Interviewer: We have a 64-residue minibinder and its target, deoxynucleotide monophosphate kinase from Marseillevirus LCMAC202.

The target sequence is: MTLLRIAFGCQARVGKDTACEYLKKKYGGEIYHFSDPLYQILYYAQDLCGFPRQKDVKFLQWVGTEWGRSQKESVWVDTTLNKVPSEGNCFIGDLRFGNELDKLRKAGFICIRIVRDDRPIDRNTTHASEVALADYQDWDAVLTNNSTIQELYDKLDDVVHRFSK

The starting design is: MPPILTPEELDAFIYERVFEPSKNRRLRRFYEDNREEIYRAAEERGYKSGYGAFLYLILMYAQQ

Predicted starting complex, target first:
């Protein structure tokens, strides 16, 4: 059986997590996010301070980009890929930068963009991690998610069929 | 990118965002004993921001 190595980018709220959960449920495997180490750092800090665990977008953006990537551009993709086992399917739901895409392809991933027409990119209010791949065109596939969830699932199954042969 | 803060602004950020809501007395004491070193560690990487000071507080506390 061909191992599925699939990553989804790039915008928030276009169905990337839905796609990963569907593929995991149907084909087996594990879901990884490049943001997983960032959440580990955030939750450690929140636990230490006695804060409830909750999303802190500015903290995550600062640690991820201004601190982490400023030292090593590939730090989060490298950290995540080191955790991916040699066996089993792997789905990554938050591909956001060109260097991540390059590293993923070298690791045998198929890189897929999901788009929704009602989710335009607003560069004025959007962190760089959300817009870094906005103009990138060399995706292995581009899936529109403008209709039912079942249509999204059918498109995902077509991708699996196409790239696992 | 967050604005660069003076030491007084960094201190105010830490107390407002961390120690007013936090009940961790050991963390607060560590900060008060080490704030100049924490700011210096953050500054060495060009990060004179509240989040920079907070991260290095956490990292240095974790290493003791």
């Amino acid at each position: 059986m061909t191992l599925l190595r699939i990553a989804f980018g790039c915008q928030a709220r276009v169905g990337k997590d839905t796609a990963c959960e569907y593929l995991k449920k149907k084909y087996g495997g594990e879901i990884y996010h490049f943001s997983d180490p960032l959440y580990q750092i955030l939750y450690y800090a929140q636990d230490l301070c006695g804060f409830p665990r909750q999303k802190d977008v500015k903290f995550l953006q600062w640690v991820g980009t201004e601190w982490g990537r400023s030292q090593k551009e590939s730090v989060w993709v490298d950290t995540t890929l080191n955790k991916v086992p040699s066996e089993g399917n792997c789905f990554i739901g938050d591909l956001r930068f060109g260097n991540e895409l390059d590293k993923l392809r070298k690791a045998g991933f198929i890189c897929i963009r999901i788009v929704r027409d009602d989710r335009p990119i607003d560069r004025n209010t959007t962190h760089a991690s959300e817009v870094a791949l906005a103009d990138y065109q060399d995706w292995d596939a581009v899936l529109t998610n403008n209709s039912t969830i079942q249509e999204l699932y059918d498109k995902l199954d077509d991708v699996v069929h196409r790239f696992s042969k | 990118m967050p604005p660069i803060l003076t030491p007084e602004e960094l201190d105010a950020f830490i107390y407002e965002r961390v120690f007013e809501p936090s009940k961790n007395r050991r963390l607060r004491r560590f900060y008060e004993d080490n704030r100049e070193e924490i700011y210096r560690a953050a500054e060495e990487r060009g990060y004179k921001s509240g989040y920079g000071a907070f991260l290095y507080l956490i990292l240095m506390y974790a290493q003791q």

How does it sit?

Designer: The binder's third helix lays Tyr51, Phe54, Leu55, Tyr56, Ile58, Tyr61 and Ala62 against a largely hydrophobic, helical patch that includes the target's Tyr44, Leu48, Phe59, Trp62 and Trp67. Binder loops add contacts on either side. All structures and binding outcomes here come from computer predictions, not measurements.

Interviewer: Take F30Y, in the binder's second helix, with M60F, in its third. Neither original residue steadily touches the target. Would they strengthen the grip?

Designer: No, the predicted grip is far weaker, with no reliable bound pose. Both changes add bulk away from the interface, and the contacts don't explain the loss.

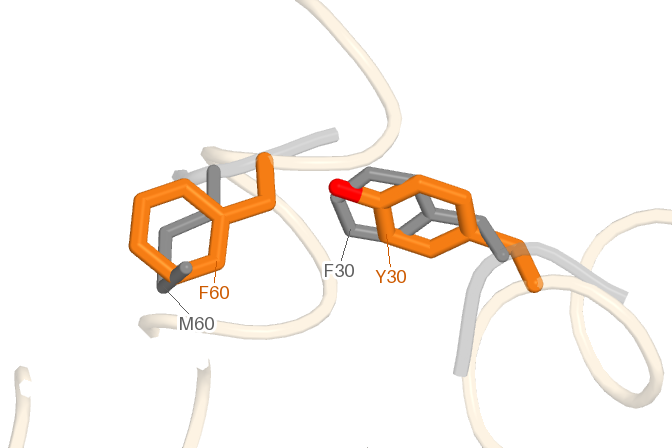
F30Y and M60F, with old side chains gray and new ones orange; target residues, blue in these close-ups, are too distant to appear. Throughout, dashed lines are the polar contacts of just the one model drawn; some don't hold up in repeat predictions, and the text doesn't count them.

Interviewer: Consider L27Y, R45K and Y47H. In the second helix, Leu27 touches the target's Leu48, while Arg45 has no steady partner. Tyr47, in a loop, packs against the target's Trp62, Glu66 and Trp67 and hydrogen-bonds to Ser70 and the Glu66 backbone. Is this a step backward?

Designer: Yes, predicted binding worsens, and the binder's placement becomes uncertain. Histidine may be too short to do tyrosine's work, though the other changes could contribute.

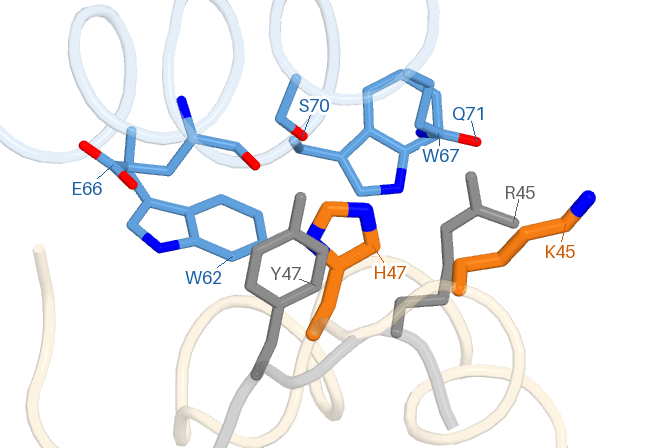
Y47H and R45K beside the target's Trp62, Glu66, Trp67, Ser70 and Gln71.

Interviewer: Y47L removes that same ring. With it come Y51T, where tyrosine meets the target's Lys58, Phe59 and Trp62, and Y61N, where it meets Leu48. Improvement or regression?

Designer: A large predicted regression, without a trustworthy pose. Three broad rings give way to smaller side chains, probably leaving too little surface to cover the patch.

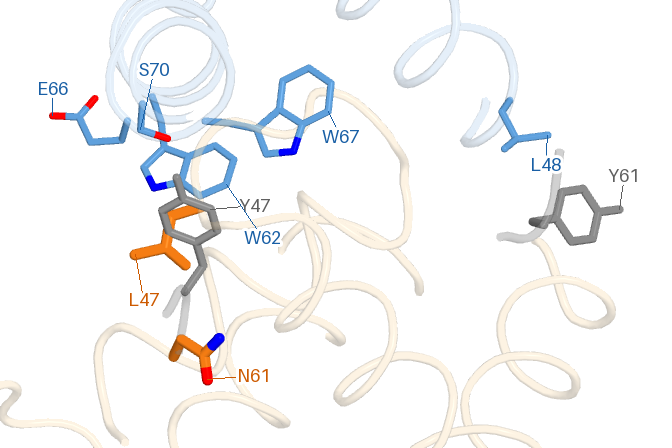
Y47L and Y61N overlaid on the earlier pose, near the target's Leu48, Trp62, Glu66 and Trp67.

Interviewer: Do P2K, I58Y and Y61Q improve binding? Pro2, near the binder's N-terminus, touches the target's Trp62. Ile58 nestles against its Tyr44, Ala45 and Leu48, and Tyr61 also covers Leu48.

Designer: No, computed binding is much worse, and no clear arrangement emerges. Tyrosine may crowd the space isoleucine fills, while polar glutamine would be a poor partner for the target's leucine.

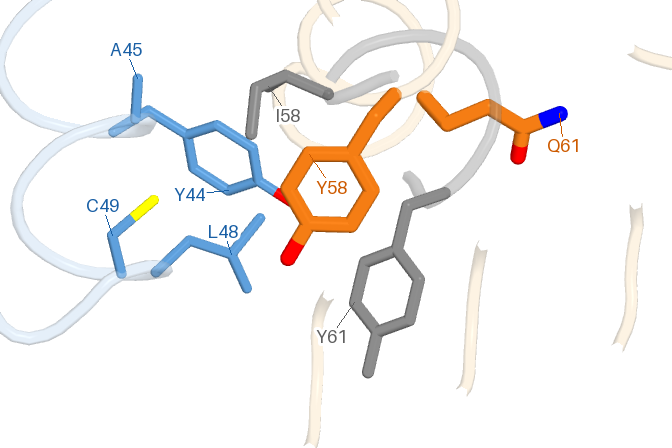
I58Y and Y61Q overlaid on the earlier pose, by the target's Tyr44, Ala45, Leu48 and Cys49.

Interviewer: R45E reverses a charge with no steady target contact, and F54L replaces a ring resting on the target's Cys49 and Phe59. Tighter or looser?

Designer: Much looser, by prediction, and the docking is unresolved. Leucine is still hydrophobic, so the ring's size and flatness may matter, but the charge reversal could also be responsible.

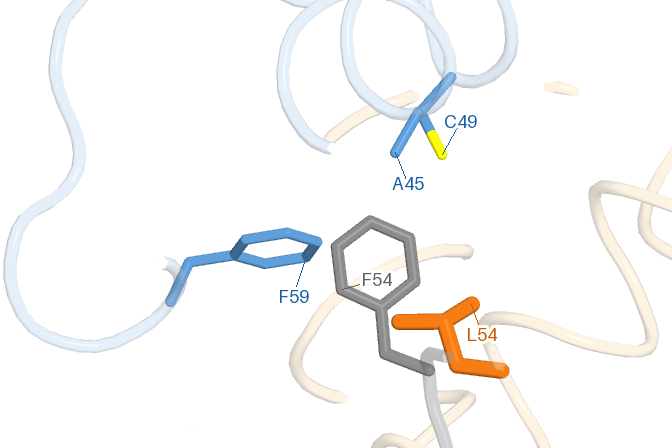
F54L near the target's Ala45, Cys49 and Phe59.

Interviewer: The binder's Asn24, in a loop, hydrogen-bonds to the backbone of the target's Leu48, and Tyr51 lies across its Lys58, Phe59 and Trp62. Would N24L with Y51G strengthen the hold?

Designer: No, the modelled hold weakens sharply, leaving no dependable pose. Leucine's side chain cannot hydrogen-bond, and glycine both removes the ring and tends to destabilize helices. Either could hurt.

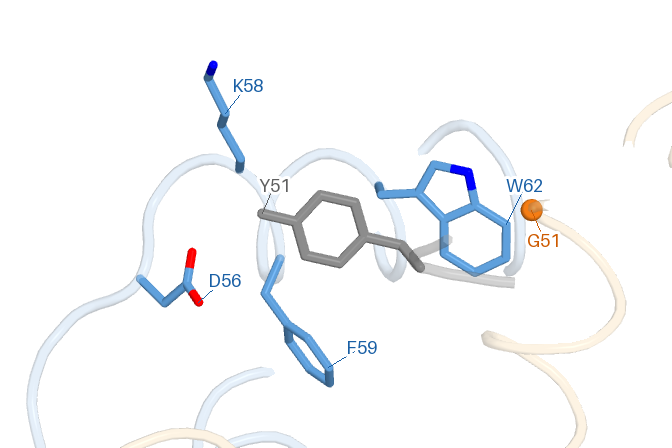
Y51G overlaid on the earlier pose, facing the target's Asp56, Lys58, Phe59 and Trp62.

Interviewer: Now L10I, L55F and M60F. Leu55 touches the target's Trp62 and Trp67, while Met60 and the first helix's Leu10 have no steady partners. A step backward?

Designer: No, a predicted step forward, and this variant becomes the current lead with all three changes. Phe55 keeps both tryptophans and also reaches the target's Ile41 and Val63, although the binder's Pro2 loses Trp62. The larger ring plausibly fills that hydrophobic hollow better. Ile10 and Phe60 make no lasting contact, but indirect contributions remain possible.

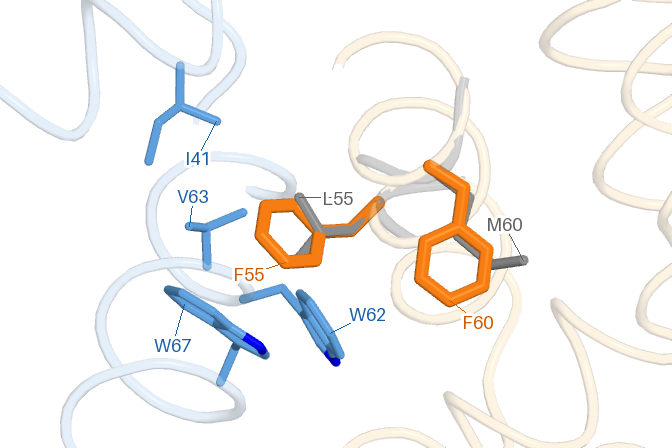
L55F and M60F, with the target's Ile41, Trp62, Val63 and Trp67.

Interviewer: From there, take R17L, F55P and Y61F. Arg17, in the first helix, grazes the target's Phe51, Phe55 occupies that hollow, and Tyr61 covers the target's Leu48. Improvement or regression?

Designer: A steep regression in the prediction, with no settled pose. Proline is my main suspect, since it removes the ring and lacks the backbone hydrogen a helix needs.

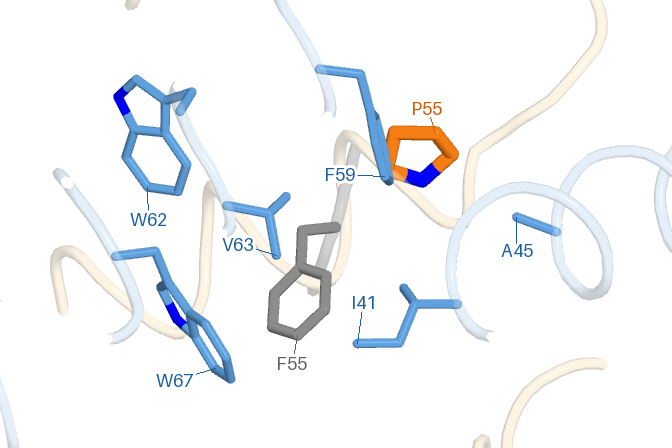
F55P among the target's Ile41, Ala45, Phe59, Trp62, Val63 and Trp67.

Interviewer: F55M alters the same spot, alongside two loop changes, P21F and K23L. Pro21 rests on the target's Phe51, and Lys23 makes a backbone-to-backbone hydrogen bond with its Cys49. Does binding improve?

Designer: No, it is expected to be far worse, and the binder finds no convincing position. Flexible methionine may fill the hollow less well, and losing proline could relax the loop's shape.

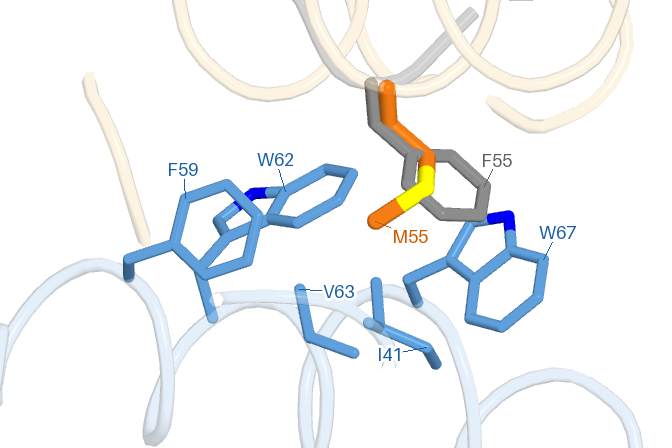
F55M with the target's Ile41, Phe59, Trp62, Val63 and Trp67.

Interviewer: What about A42V, Y47E and F55L? Ala42, in the second helix, has no steady contact. In the current lead, Tyr47 packs against the target's Trp62 and Glu66, and Phe55 against Ile41, Val63 and both tryptophans. Tighter or looser?

Designer: Looser, as modelled. Leu55 keeps only the tryptophans, Glu47 keeps only Trp62, and Val42 gains no partner. The binder's Tyr56 also loses its hydrogen bond to the target's Trp67. This fits a preference for the ring at 55, though Glu47 may also be repelled by the target's Glu66.

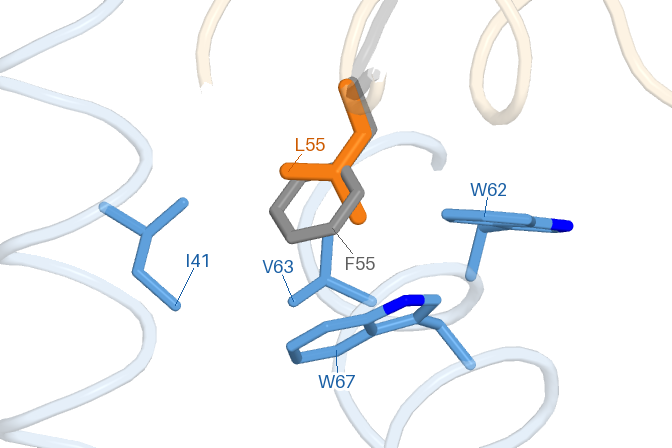
F55L beside the target's Ile41, Trp62, Val63 and Trp67.

Interviewer: Would K23L with F54M strengthen the grip? Both originals meet the target's Cys49, Lys23 through its backbone, and Phe54 also touches Phe59.

Designer: No, the computed grip is much weaker and the pose unreliable. Methionine, like leucine earlier, may be a poor stand-in for the ring at 54, but K23L prevents a clean verdict.

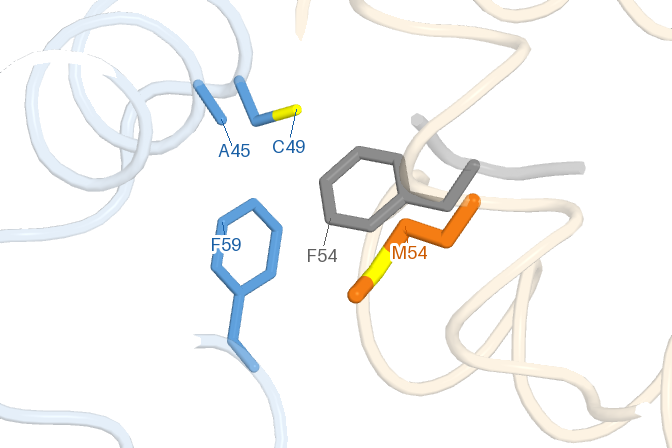
F54M near the target's Ala45, Cys49 and Phe59.

Interviewer: K23A shortens that backbone-bonded lysine, and A42V enlarges the alanine with no steady partner. Would that set the binder back?

Designer: No, predicted binding moves forward, and both changes enter the current lead. Ala23 only brushes the target's Cys49, Val42 still has no steady contact, and the binder's Tyr56 loses both its packing and its hydrogen bond with Trp67. The contacts don't account for this gain.

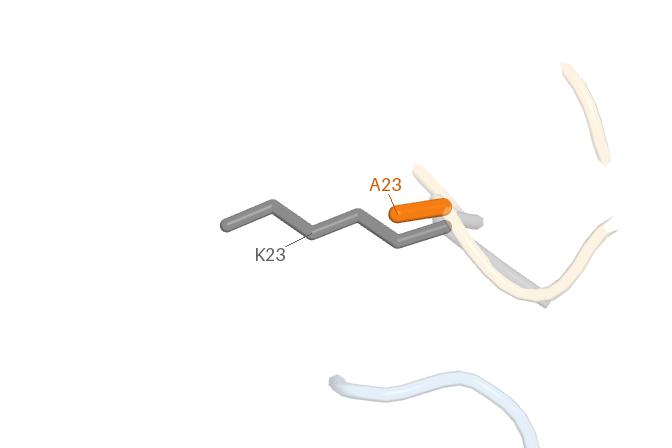
K23A, with no target residue near enough to be drawn.

Interviewer: Next come R17G, Y51R and Y61W. Arg17 skims the target's Phe51, Tyr51 spans its Lys58, Phe59 and Trp62, and Tyr61 sits on Leu48. Improvement or regression?

Designer: A major predicted regression, with the placement in doubt. Arginine at 51 would bring positive charge near the target's Lys58 and give up aromatic packing. Glycine could also loosen the first helix, and tryptophan may be too bulky at 61.

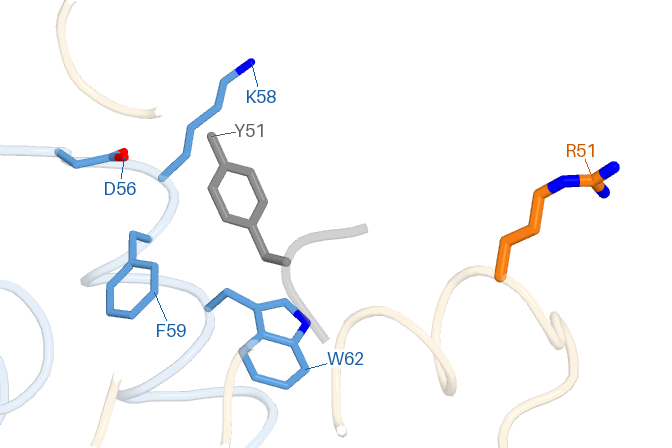
Y51R overlaid on the earlier pose, near the target's Asp56, Lys58, Phe59 and Trp62.

Interviewer: Do R17L, S49N and F55M help? Arg17 and the loop residue Ser49 only lightly touch the target's Phe51 and Trp62, respectively, while Phe55 fills the hollow.

Designer: No, modelled binding is far worse, with no credible pose. Methionine at 55 again accompanies a loss, suggesting the ring matters, although every variant replacing Arg17 has also fared badly.

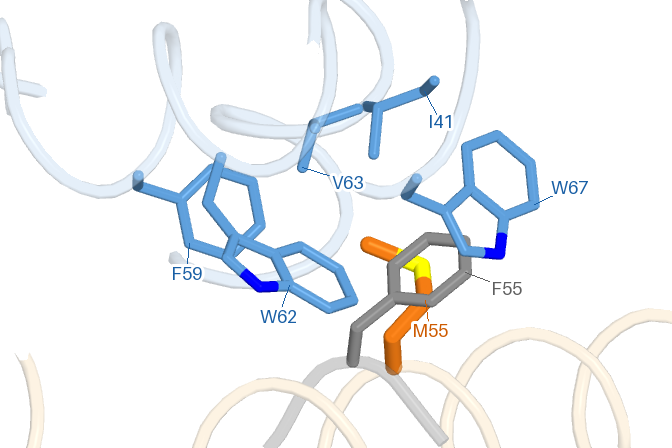
F55M facing the target's Ile41, Phe59, Trp62, Val63 and Trp67.

Interviewer: Consider E20K, A23K and F30Y. Glu20, in a loop, and Phe30 lack steady contacts, and Ala23 brushes the target's Cys49. Tighter or looser?

Designer: Tighter, according to the prediction, so this becomes the current lead, with lysine back at 23. Lys20 and Tyr30 have no steady partners, and Lys23 just grazes Cys49. Elsewhere, the binder's Phe55 gains the target's Phe59, and Tyr56 packs against Trp62 and Trp67, so the third helix may seat better. F30Y and M60F, which fared badly together in the starting design, now coexist. Their effect seems to depend on the surrounding sequence.

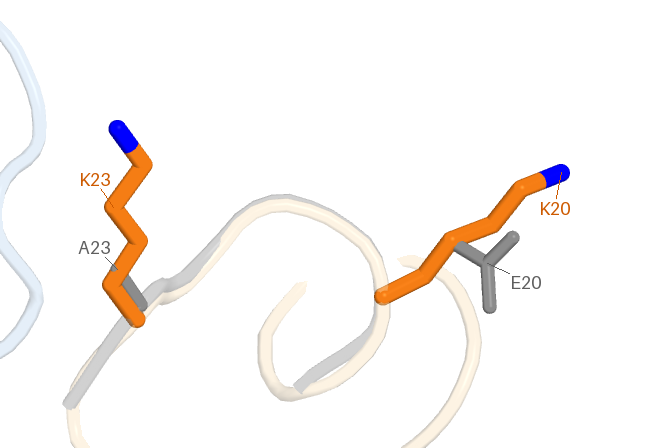
A23K and E20K, with no target residue within drawing range.

Interviewer: Would Y47R with G52V strengthen the hold? Tyr47 lies against the target's Trp62 and Glu66, and Gly52, in the third helix, just reaches Trp62.

Designer: No, the expected hold is much weaker, and no pose is well supported. Branched valine may not fit where glycine lets the tryptophan come close, and the ring at 47 is gone too.

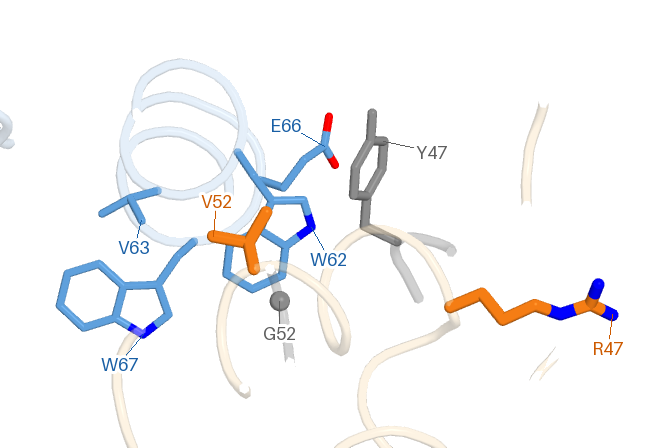
Y47R and G52V overlaid on the earlier pose, by the target's Trp62, Val63, Glu66 and Trp67.

Interviewer: Take F54D, Y56F and Y61N. Phe54 now touches the target's Ala45, Cys49 and Phe59, Tyr56 both tryptophans, and Tyr61 Leu48. A step backward?

Designer: Yes, a long one in the prediction, with no definite pose. Burying charged aspartate against nonpolar residues is probably costly, and asparagine would cover Leu48 poorly. The milder Y56F cannot be judged in that company.

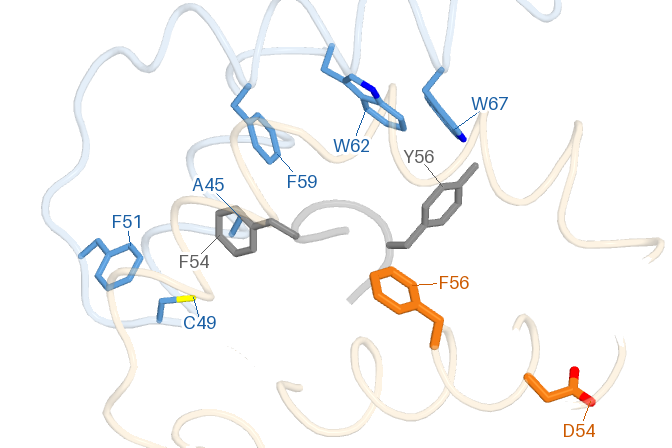
Y56F and F54D overlaid on the earlier pose, with the target's Ala45, Cys49, Phe51, Phe59, Trp62 and Trp67.

Interviewer: How about N24Y, L27S and F54R? Asn24 bonds to the backbone of the target's Leu48, Leu27 lightly touches its Leu48 and Cys49, and Phe54 sits as before. Improvement or regression?

Designer: A large computed regression, and the binding position is unclear. Positive charge probably suits the nonpolar site around 54 no better than negative charge, and tyrosine is unlikely to reproduce Asn24's hydrogen bond.

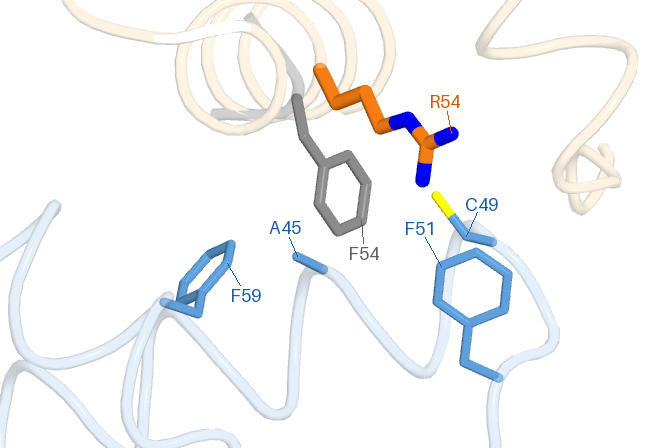
F54R among the target's Ala45, Cys49, Phe51 and Phe59.

Interviewer: Does Y47R with I58L improve binding? Tyr47 rests on the target's Trp62 and Glu66, and Ile58 on its Tyr44, Ala45 and Leu48.

Designer: No, predicted binding is worse. Arg47 keeps both partners and adds a salt bridge and a backbone hydrogen bond with Glu66. Leu58, however, trades Tyr44 and Leu48 for Phe59, keeping Ala45. The binder's Arg45, Phe55 and Ala62 also lose the target's Gln71, Phe59 and Tyr44, respectively. Altered branching at 58 may shift the helix, costing more than the salt bridge returns.

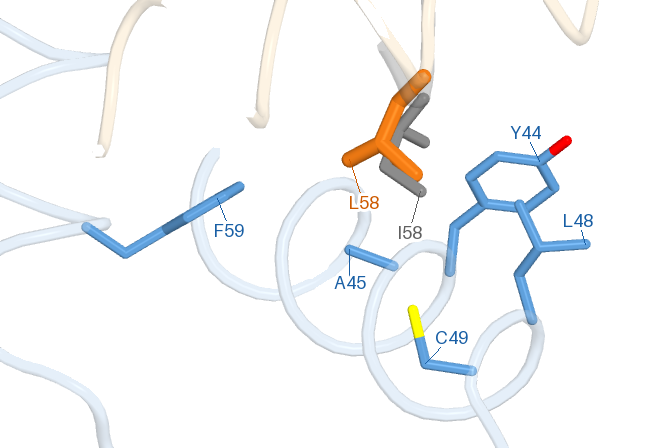
I58L with the target's Tyr44, Ala45, Leu48, Cys49 and Phe59.

Interviewer: Which design comes out best overall?

Designer: The one carrying L10I, E20K, F30Y, A42V, L55F and M60F. Its predicted binding is far better than the starting design's, and its interface is modelled with confidence.

Its sequence is: MPPILTPEEIDAFIYERVFKPSKNRRLRRYYEDNREEIYRAVEERGYKSGYGAFFYLILFYAQQ

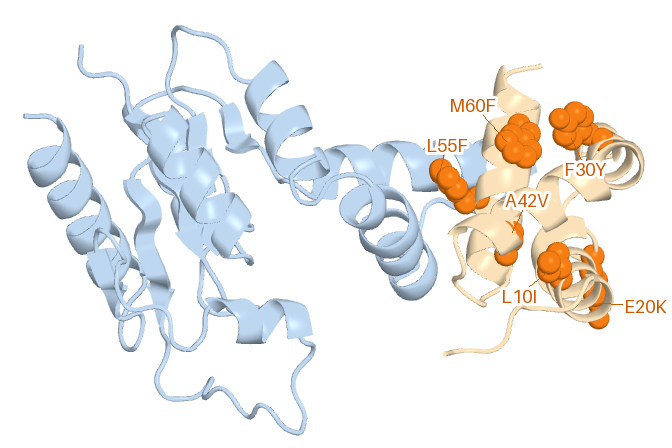
The final complex, with the target pale blue, the binder pale orange and side chains that differ from the start as orange spheres.

Interviewer: So what does this target want from a binder?

Designer: The predictions favor a helix presenting aromatic rings to its hydrophobic patch. That means the binder's Phe55 against the target's Ile41, Phe59, Trp62, Val63 and Trp67, Phe54 against Ala45, Cys49 and Phe59, Tyr51 across Lys58, Phe59 and Trp62, and Tyr56 on the tryptophans. The binder's Ile58, Tyr61 and Ala62 cover the target's Tyr44 and Leu48, with isoleucine apparently the right shape at 58.

At the edges, they favor keeping the binder's Tyr47 by the target's Trp62 and Glu66, and Pro21 on its Phe51. Polar side chains belong here too, with the binder's Ser22 and Asn24 bonding to the target's backbone and Arg45 to its Gln71.

They disfavor replacing the central rings with smaller, flexible or charged side chains, putting proline in the third helix, and adding bulk at Gly52. Since every variant combines changes, these preferences are inferences, with no single change tested alone.